A lone methionine, set among charged and small side chains on a helical face, is the most distinctive feature of the site described here. The target is the DUF1542 domain-containing protein of Staphylococcus saccharolyticus, and the binder is a 78-residue minibinder. Every structure and every change in binding reported below is computed, and none has been confirmed by measurement.

Target sequence: MEATNTHAQQQKQQIQANNNSTTEEKAQAEQNVDEAVATPATKVKDDARVAIEAKMTAQLQQINSNNIATTEEKEVAINNVNTHKQDALDDINSASSTQDVRTTQQNGINTINQDQPNAVKKKVTRMQLSQKAQEKKDQIG

Starting binder sequence: PSERLREVIEELEAQGFELAKVVPFGDDRILFTFLNKKPDPPPAYNAAAILARKDTEEPVKVLYFDKDGEILETEEFN

Backbone model:
Amino acid sequence: MEATNTHAQQQKQQIQANNNSTTEEKAQAEQNVDEAVATPATKVKDDARVAIEAKMTAQLQQINSNNIATTEEKEVAINNVNTHKQDALDDINSASSTQDVRTTQQNGINTINQDQPNAVKKKVTRMQLSQKAQEKKDQIG
Amino acid sequence: PSERLREVIEELEAQGFELAKVVPFGDDRILFTFLNKKPDPPPAYNAAAILARKDTEEPVKVLYFDKDGEILETEEFN
């Protein structure tokens, strides 16, 4: 269900039902609704991009402050942050409505927040080391 | 950096922010990102950013963020 489209339709219904507005005022109000749904202002995209960059900066510091993770685990997490930051910036650049910019900004921030040298990353690294150790034992015999 | 940009950076540093990254921002701007490192008490603003013009290095705006990346305050320059 497209909640944003439904809300715009509801707002237009409220605008048309307003007995205190002129025809011109109703048209302007509907234009404002359409602009919020259809075309984001440059300022909105810029602020979203700044927020993504700031989140990357904070996440990199959080990763560097992790005293449990290995250097390799930190490097993987840092690479993921950079990738997800660029993906979010690209999606913001391509967004065609203010709602899409907002949604992409939130999704990008949430994705970057999950880029940590966590137990899942440590499990993958441990499996790779165990596999490499088994391969070496097979060669030695 | 311009003299005005240096003054804004110094003001942020006086508040406990430390410069963390400098990145290109589109074709015509540069973004300076800061993290607040005050150990005690924890600050309300977790991070800040200065958006500056690339050609003049003049600041355009400063943004302040909470720990979740939400914009708490914006200061714009003329």
């Amino acid at each position: 269900m497209e909640a944003t489209n439904t809300h715009a339709q509801q707002q237009k219904q409220q605008i048309q039902a307003n007995n205190n507005s002129t025809t011109e005022e109703k048209a302007q109000a509907e234009q404002n609704v359409d602009e919020a749904v259809a075309t984001p202002a440059t300022k909105v995209k810029d602020d979203a991009r700044v927020a993504i960059e700031a989140k990357m900066t904070a996440q990199l510091q959080q990763i560097n402050s992790n005293n449990i993770a290995t250097t390799e685990e930190k490097e993987v997490a840092i690479n993921n942050v950079n990738t997800h930051k660029q993906d979010a910036l690209d999606d913001i650049n391509s967004a065609s409505s203010t709602q899409d910019v907002r949604t992409t900004q939130q999704n990008g921030i949430n994705t970057i927040n999950q880029d940590q040298p966590n137990a899942v990353k440590k499990k993958v690294t441990r499996m790779q080391l165990s596999q490499k150790a088994q391969e070496k034992k097979d060669q030695i015999g | 950096p311009s003299e005005r940009l240096r003054e804004v950076i110094e003001e942020l540093e006086a508040q406990g922010f430390e410069l963390a990254k400098v990145v290109p921002f589109g074709d015509d701007r540069i973004l300076f990102t800061f993290l607040n490192k005050k150990p005690d008490p924890p600050p309300a603003y977790n991070a800040a950013a200065i958006l500056a013009r690339k050609d003049t290095e003049e600041p355009v705006k400063v943004l302040y963020f909470d720990k979740d990346g939400e914009i708490l305050e914006t200061e714009e320059f003329n």

The methionine is target M56. In the starting model, binder K21 lies against it, while binder L35 covers target T57, A58 and Q61. Binder F25, L31, L63 and F65 gather around target V50, with F65 reaching on to A51 and A54. Charge frames this greasy strip: binder R29 pairs with target D46, K61 with D47, and E76 with K43. Binder T33 hydrogen-bonds to T57, and I71 rests on D47. Each mutant below is compared with the parent sequence, meaning the best design at that point.

The first mutant carries N to E at position 46, on strand 3 of the binder, where the asparagine has no steady contact with the target. Honestly, the N to E mutant looks like an improvement, a plain one by prediction, and it becomes the parent sequence. The glutamate makes no steady contact either, so the modelled interface does not explain the gain.

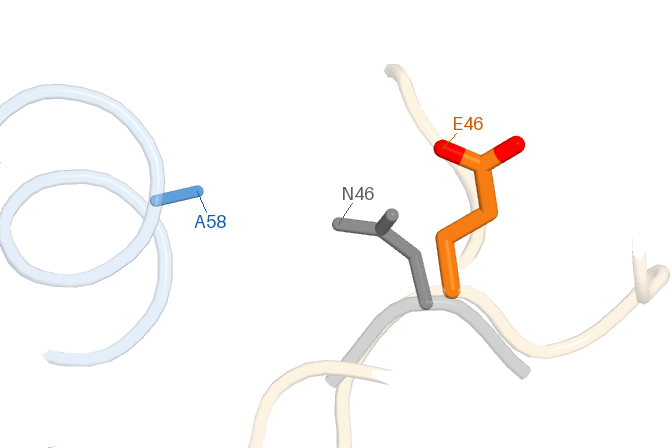
Close-up of N to E at position 46, with the old side chain in gray, the new one in orange and target residue A58 in blue. Here and below, any dashes link polar atoms that lie close in one sampled model; the text goes by what most predictions agree on, which may be fewer bonds.

The next mutant combines R to K at position 29 with E to W at position 76. R29, on strand 2, holds a salt bridge with target D46; E76, on strand 5, now only grazes target K43. The double mutant's predicted engagement with the target likely fades, and by a large margin, so the parent sequence stays. K29 keeps the positive charge but loses D46, while W76 lies against K43. The lost ion pair may matter, though the two substitutions are not separated.

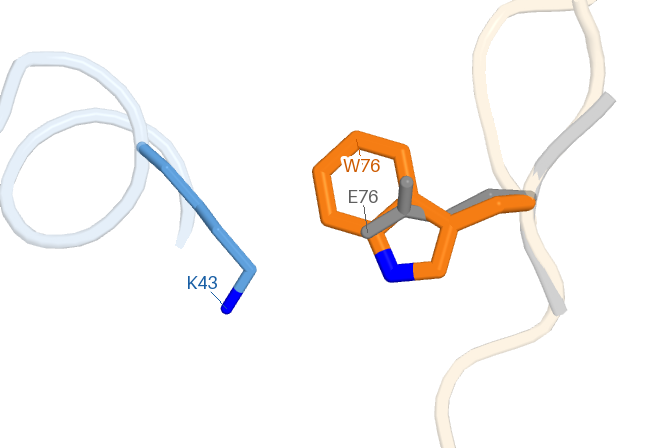
Close-up of E to W at position 76, with target residue K43.

Two substitutions follow together: V to T at position 23 and L to Y at position 63. V23, on strand 1, lightly touches target E53; L63, on strand 4, covers D47 and V50. Judged against the parent sequence, the pair confers improved predicted binding, a plain gain, and is carried forward. T23 still only brushes E53. Y63 keeps both of its neighbors and adds a hydrogen bond to D47, a plausible source of the gain, since tyrosine offers a ring and a hydroxyl together. T33 gives up its hydrogen bond to T57 but now also meets A54.

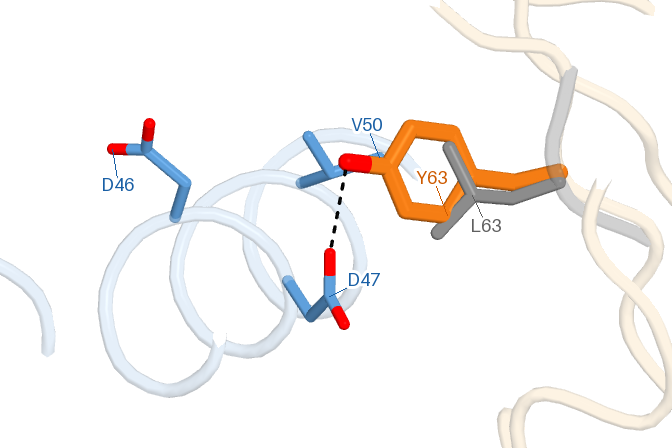
Close-up of L to Y at position 63, with target residues D46, D47 and V50.

Four substitutions come next: T to V at 33, K to E at 38, K to R at 61 and G to A at 69. T33 lies on target A54 and T57, K38 sits in a loop without steady contact, K61 pairs with D47, and loop residue G69 grazes A51 and I109. For this mutant, we'd expect binding to be stronger than the parent sequence's, by a plain margin, and all four are kept. V33 holds the same neighbors, and A69 now meets K55 and I109. R61 leaves D47 for K43, a like charge. Added nonpolar contact may outweigh that cost, but no single substitution can be credited.

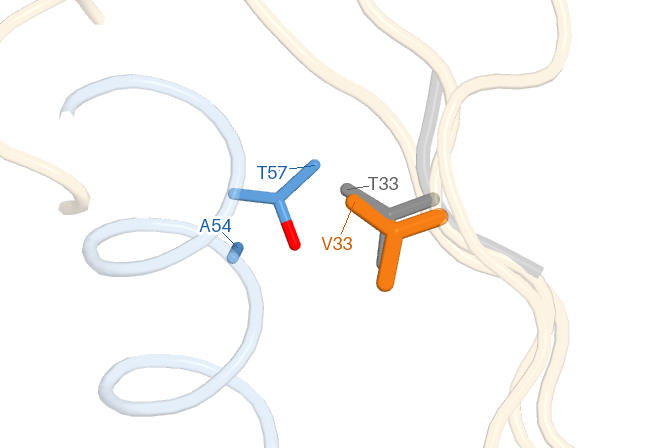
Close-up of T to V at position 33, with target residues A54 and T57.

The next mutant pairs T to P at position 23 with D to Y at position 28. T23 brushes target E53, and D28, in the loop after strand 1, has no steady contact. Together they likely disfavor complex formation strongly, according to the prediction, and are not kept. P23 still brushes E53 and Y28 grazes D46, yet K21 loses M56 and R29 loses D46. Proline fits poorly within a strand, which may disturb these neighbors, though Y28 could contribute.

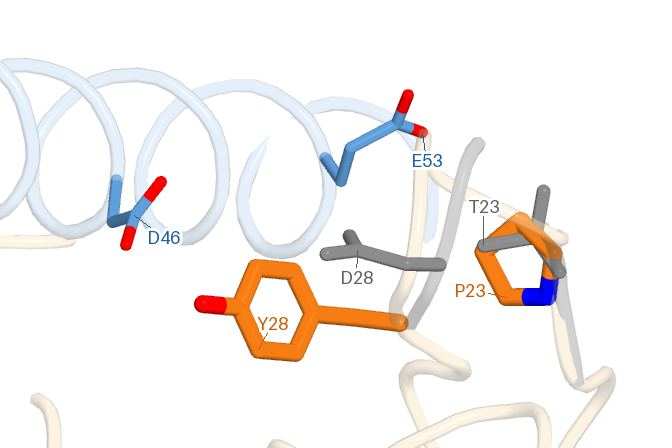
Close-up of T to P at position 23 and D to Y at position 28, with the old binder laid onto the new pose and target residues D46 and E53.

Another four-part mutant has G to S at 26, L to Q at 31, D to A at 68 and E to L at 76. G26 grazes target R49, L31 covers V50 and E53, D68 grazes I109, and E76 grazes K43. If these are introduced, the predicted verdict for binding will be impairment, and a large one; the parent sequence stands. The model settles on no reliable placement, so new contacts cannot be read. A polar amide facing V50 is one likely liability among four changes.

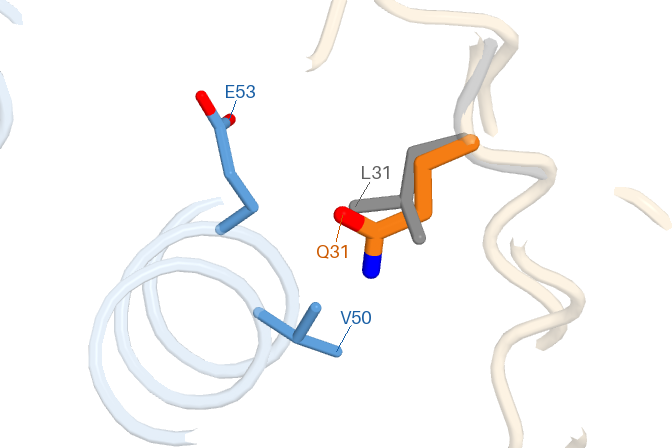
Close-up of L to Q at position 31, with the variant laid onto the parent pose and target residues V50 and E53.

K to H at position 21 and V to A at position 33 are then tried together. K21, on strand 1, lies along target M56; V33, on strand 2, covers A54 and T57. Honestly, this double mutant looks like a large step backward in the prediction, and it is dropped. No dependable pose emerges. Both new side chains are shorter and may fill less of the surface, but their effects cannot be told apart.

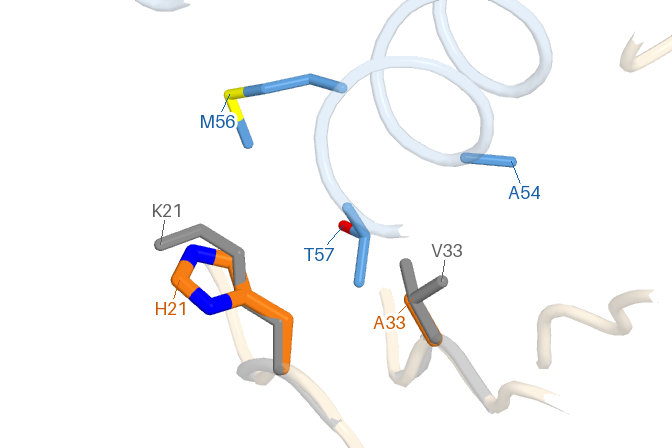
Close-up of K to H at position 21 and V to A at position 33, with the variant laid onto the parent pose and target residues A54, M56 and T57.

K to S at position 21 is tested alone, replacing the same lysine that lies along target M56. The mutant's predicted engagement with the target likely fades, again by a large margin, and the parent sequence remains. The binder is not placed with confidence. Serine is short and polar, so it probably cannot replace the lysine's long hydrocarbon stretch against the methionine.

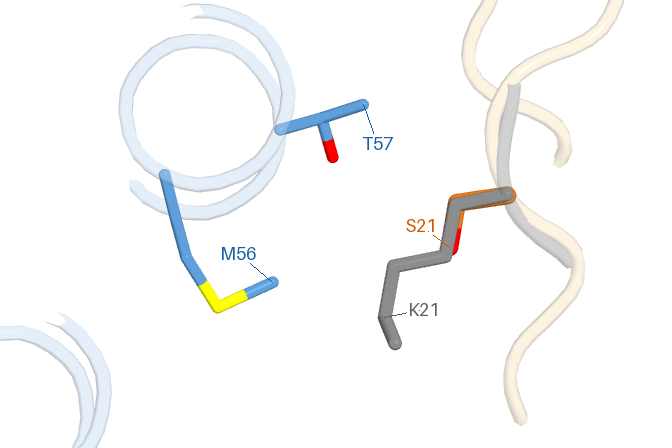
Close-up of K to S at position 21, with the variant laid onto the parent pose and target residues M56 and T57.

F to A at position 25 is also a single substitution. F25, on strand 1, covers target D46, R49 and V50. Judged against the parent sequence, it confers diminished predicted binding, a plain loss, and is not adopted. A25 only grazes D46 and R49 and no longer reaches V50, although T23 gains contact with E53. The missing aromatic surface is the likely reason.

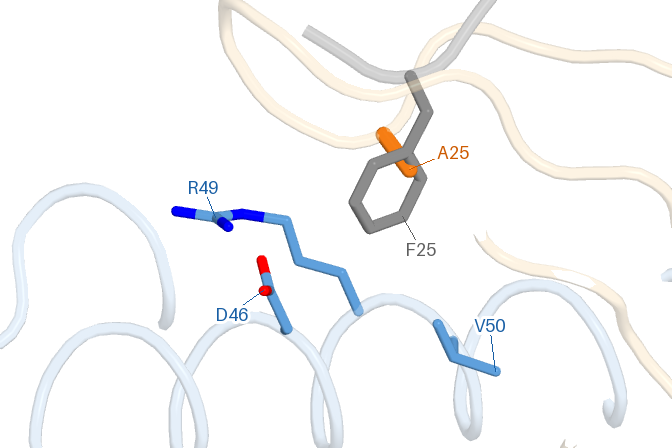
Close-up of F to A at position 25, with target residues D46, R49 and V50.

G to A at position 26 alters the loop beside that phenylalanine, where the glycine merely grazes target R49. For this mutant, we'd expect binding to be much weaker than the parent sequence's, so the glycine is retained. The model finds no trustworthy arrangement. So slight a contact hardly explains so large a loss; the loop may need glycine's backbone freedom.

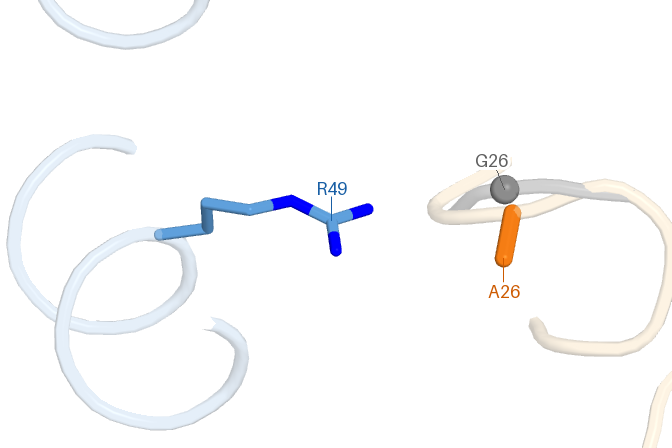
Close-up of G to A at position 26, with the variant laid onto the parent pose and target residue R49.

A to K at position 69 revisits the loop alanine that meets target K55 and I109. The substitution likely disfavors complex formation, with a large predicted loss, and is set aside. Its pose is unreliable. A long, positively charged side chain beside K55 probably brings both crowding and repulsion.

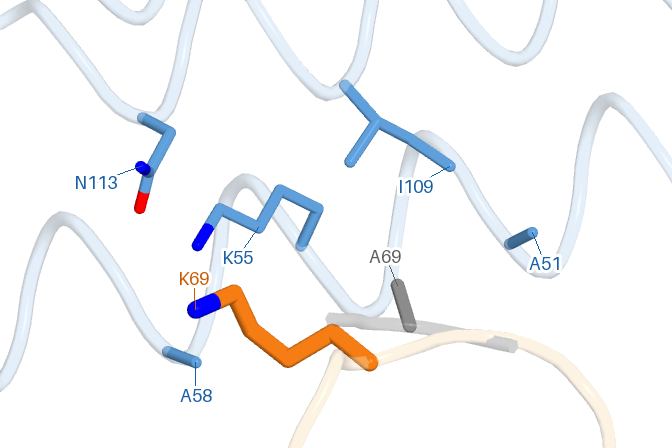
Close-up of A to K at position 69, with the variant laid onto the parent pose and target residues A51, K55, A58, I109 and N113.

R to G at position 29 is combined with E to P at position 76. R29 pairs with target D46 while lying near the like-charged R49; E76 grazes K43. If both are introduced, the predicted verdict for binding will be impairment, large in size, and neither is carried on. No firm pose is available. Glycine removes the charge that answers D46, a probable part of the loss, with proline's share unresolved.

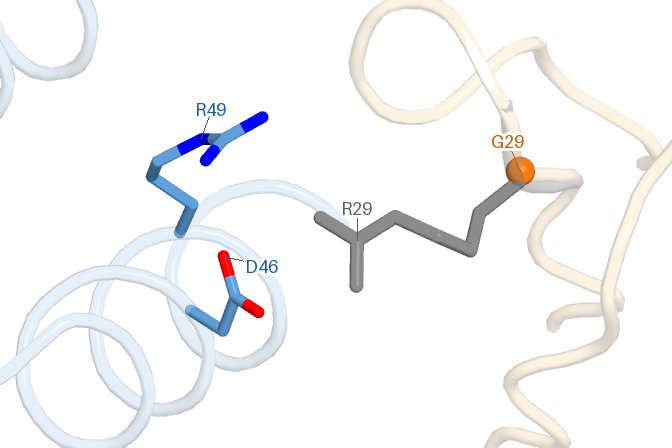
Close-up of R to G at position 29, with the variant laid onto the parent pose and target residues D46 and R49.

The next mutant joins T to L at 23, F to K at 25, Y to L at 63 and E to N at 70. T23 brushes target E53, F25 covers D46, R49 and V50, Y63 lies on D47 and V50 with a hydrogen bond to D47, and E70 grazes Q106. Honestly, the combination looks like a step backward, a plain one by prediction, and the parent sequence stays. L23 covers E53, and K25 pairs with D46 while touching V50, but K25 also sits near R49. L63 loses the hydrogen bond, and N70 has no steady contact. Trading aromatic surface for charge beside R49 may cost more than the new ion pair returns, though four changes are mixed.

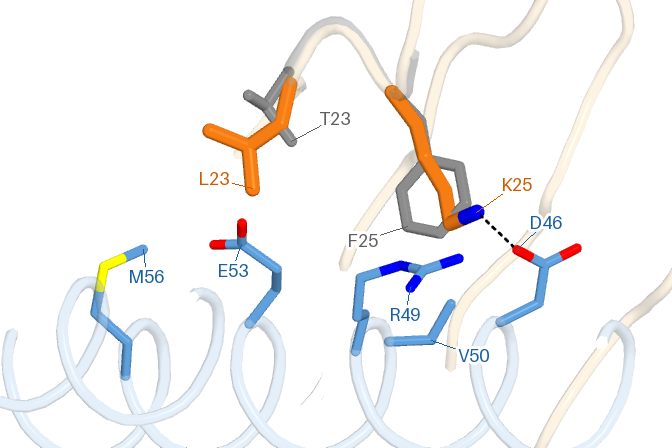
Close-up of T to L at position 23 and F to K at position 25, with the old binder laid onto the new pose and target residues D46, R49, V50, E53 and M56.

Y to W at position 63 and F to Y at position 65 change two strand 4 aromatics. Y63 contacts target D47 and V50, and F65 covers V50, A51 and A54. This mutant's predicted engagement with the target likely fades, with a large loss, so both are rejected. W63 retains its contacts, including the hydrogen bond, but Y65 loses V50 and I71 loses D47. A hydroxyl added at this nonpolar patch may be unwelcome; the tryptophan's bulk could also matter.

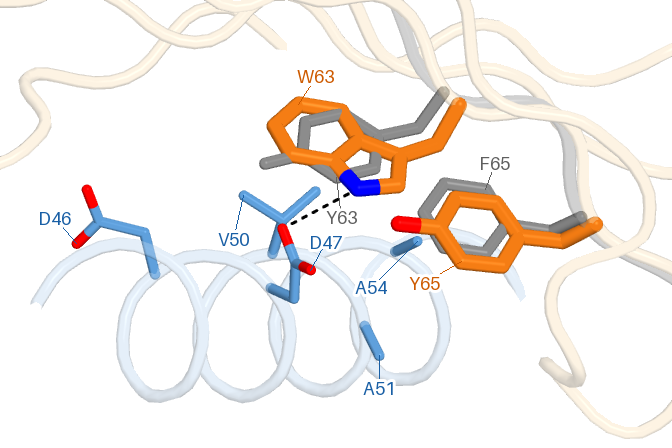
Close-up of Y to W at position 63 and F to Y at position 65, with target residues D46, D47, V50, A51 and A54.

Four substitutions then fall on neighboring strands: R to M at 29, L to W at 31, L to I at 35 and F to V at 65. R29 pairs with target D46, L31 covers V50 and E53, L35 covers T57, A58 and Q61, and F65 covers V50, A51 and A54. Judged against the parent sequence, they confer diminished predicted binding, by a large margin, and are discarded. The pose is uncertain. Methionine cannot pair with D46, one plausible cost among several.

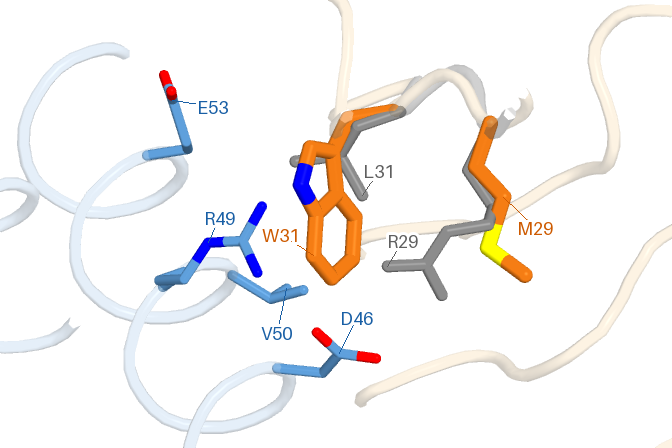
Close-up of R to M at position 29 and L to W at position 31, with the variant laid onto the parent pose and target residues D46, R49, V50 and E53.

A further mutant holds A to P at 20, T to V at 23, L to F at 31 and Y to F at 63. A20 grazes target T57, T23 brushes E53, L31 covers V50 and E53, and Y63 contacts D47 and V50. For this mutant, we'd expect binding to be far weaker than the parent sequence's, and nothing is kept. No settled pose shows the new contacts. F63 lacks the hydroxyl available to D47, and P20 may disturb its strand; the cause stays open.

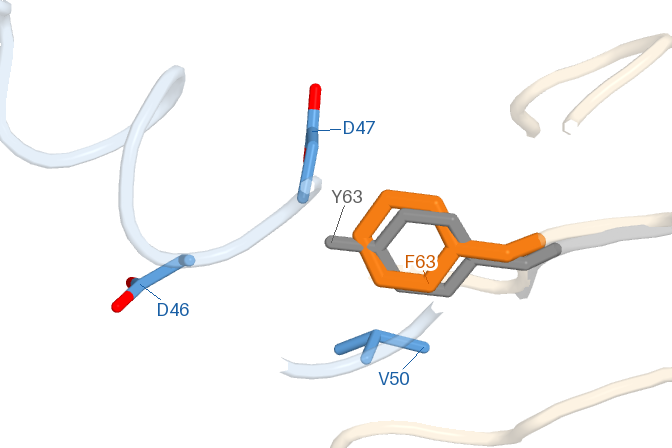
Close-up of Y to F at position 63, with the variant laid onto the parent pose and target residues D46, D47 and V50.

R to Y at position 61 is made alone on strand 4, where the arginine lies against target K43 despite their like charges. The substitution likely leaves complex formation unaffected in the prediction, and the parent sequence is retained. Y61 still lies against K43. Relief from the like charge may offset whatever the arginine contributes.

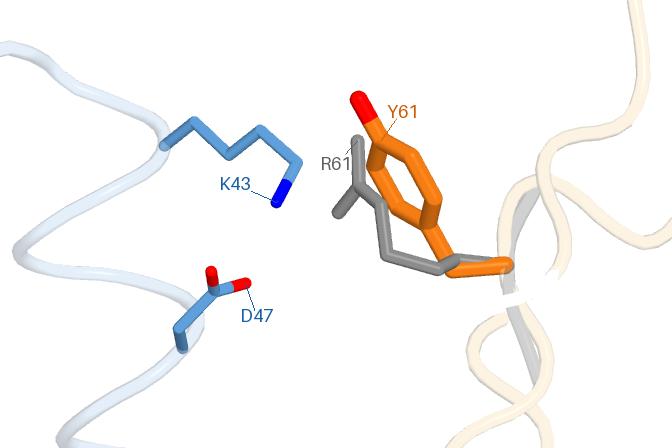
Close-up of R to Y at position 61, with target residues K43 and D47.

The overall best is therefore the parent sequence that carries E46, T23, Y63, V33, E38, R61 and A69, predicted to bind far better than the starting design.

Final binder sequence: PSERLREVIEELEAQGFELAKVTPFGDDRILFVFLNKEPDPPPAYEAAAILARKDTEEPVRVYYFDKDAEILETEEFN

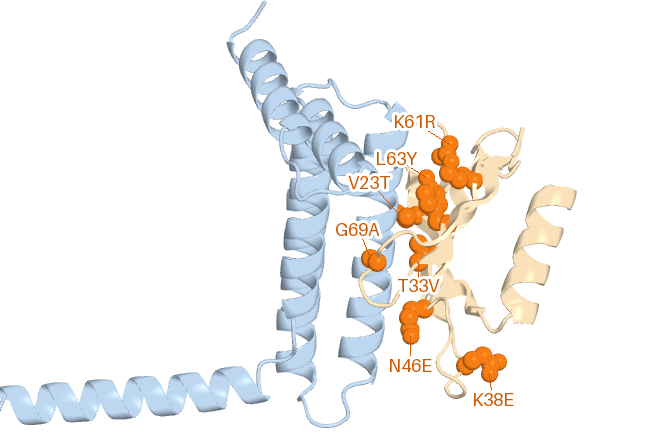
The whole final complex, with the target in pale blue, the binder in pale orange and the side chains that differ from the start as orange spheres.

For this target, the predictions favor a nonpolar center with selective charge around it. At position 25, a broad aromatic side chain suits D46, R49 and V50; alanine alone weakens the model. Position 21 favors a long lysine along M56, since serine alone is costly. Leucines at 31 and 35, valine at 33 and phenylalanine at 65 cover the strip from V50 to Q61, though their replacements were tested only in combinations. Tyrosine at 63 pairs ring contact with a hydrogen bond to D47, again with shared evidence. Arginine at 29 appears to suit D46, and lysine's loss of that contact hints that charge alone is not enough. Position 61 tolerates arginine or tyrosine against K43. The predictions also favor keeping glycine at 26 and a small residue at 69, and avoiding a lysine near K55. Proline in strand 1 and polar groups facing V50 are best treated with caution, because those losses came with other changes.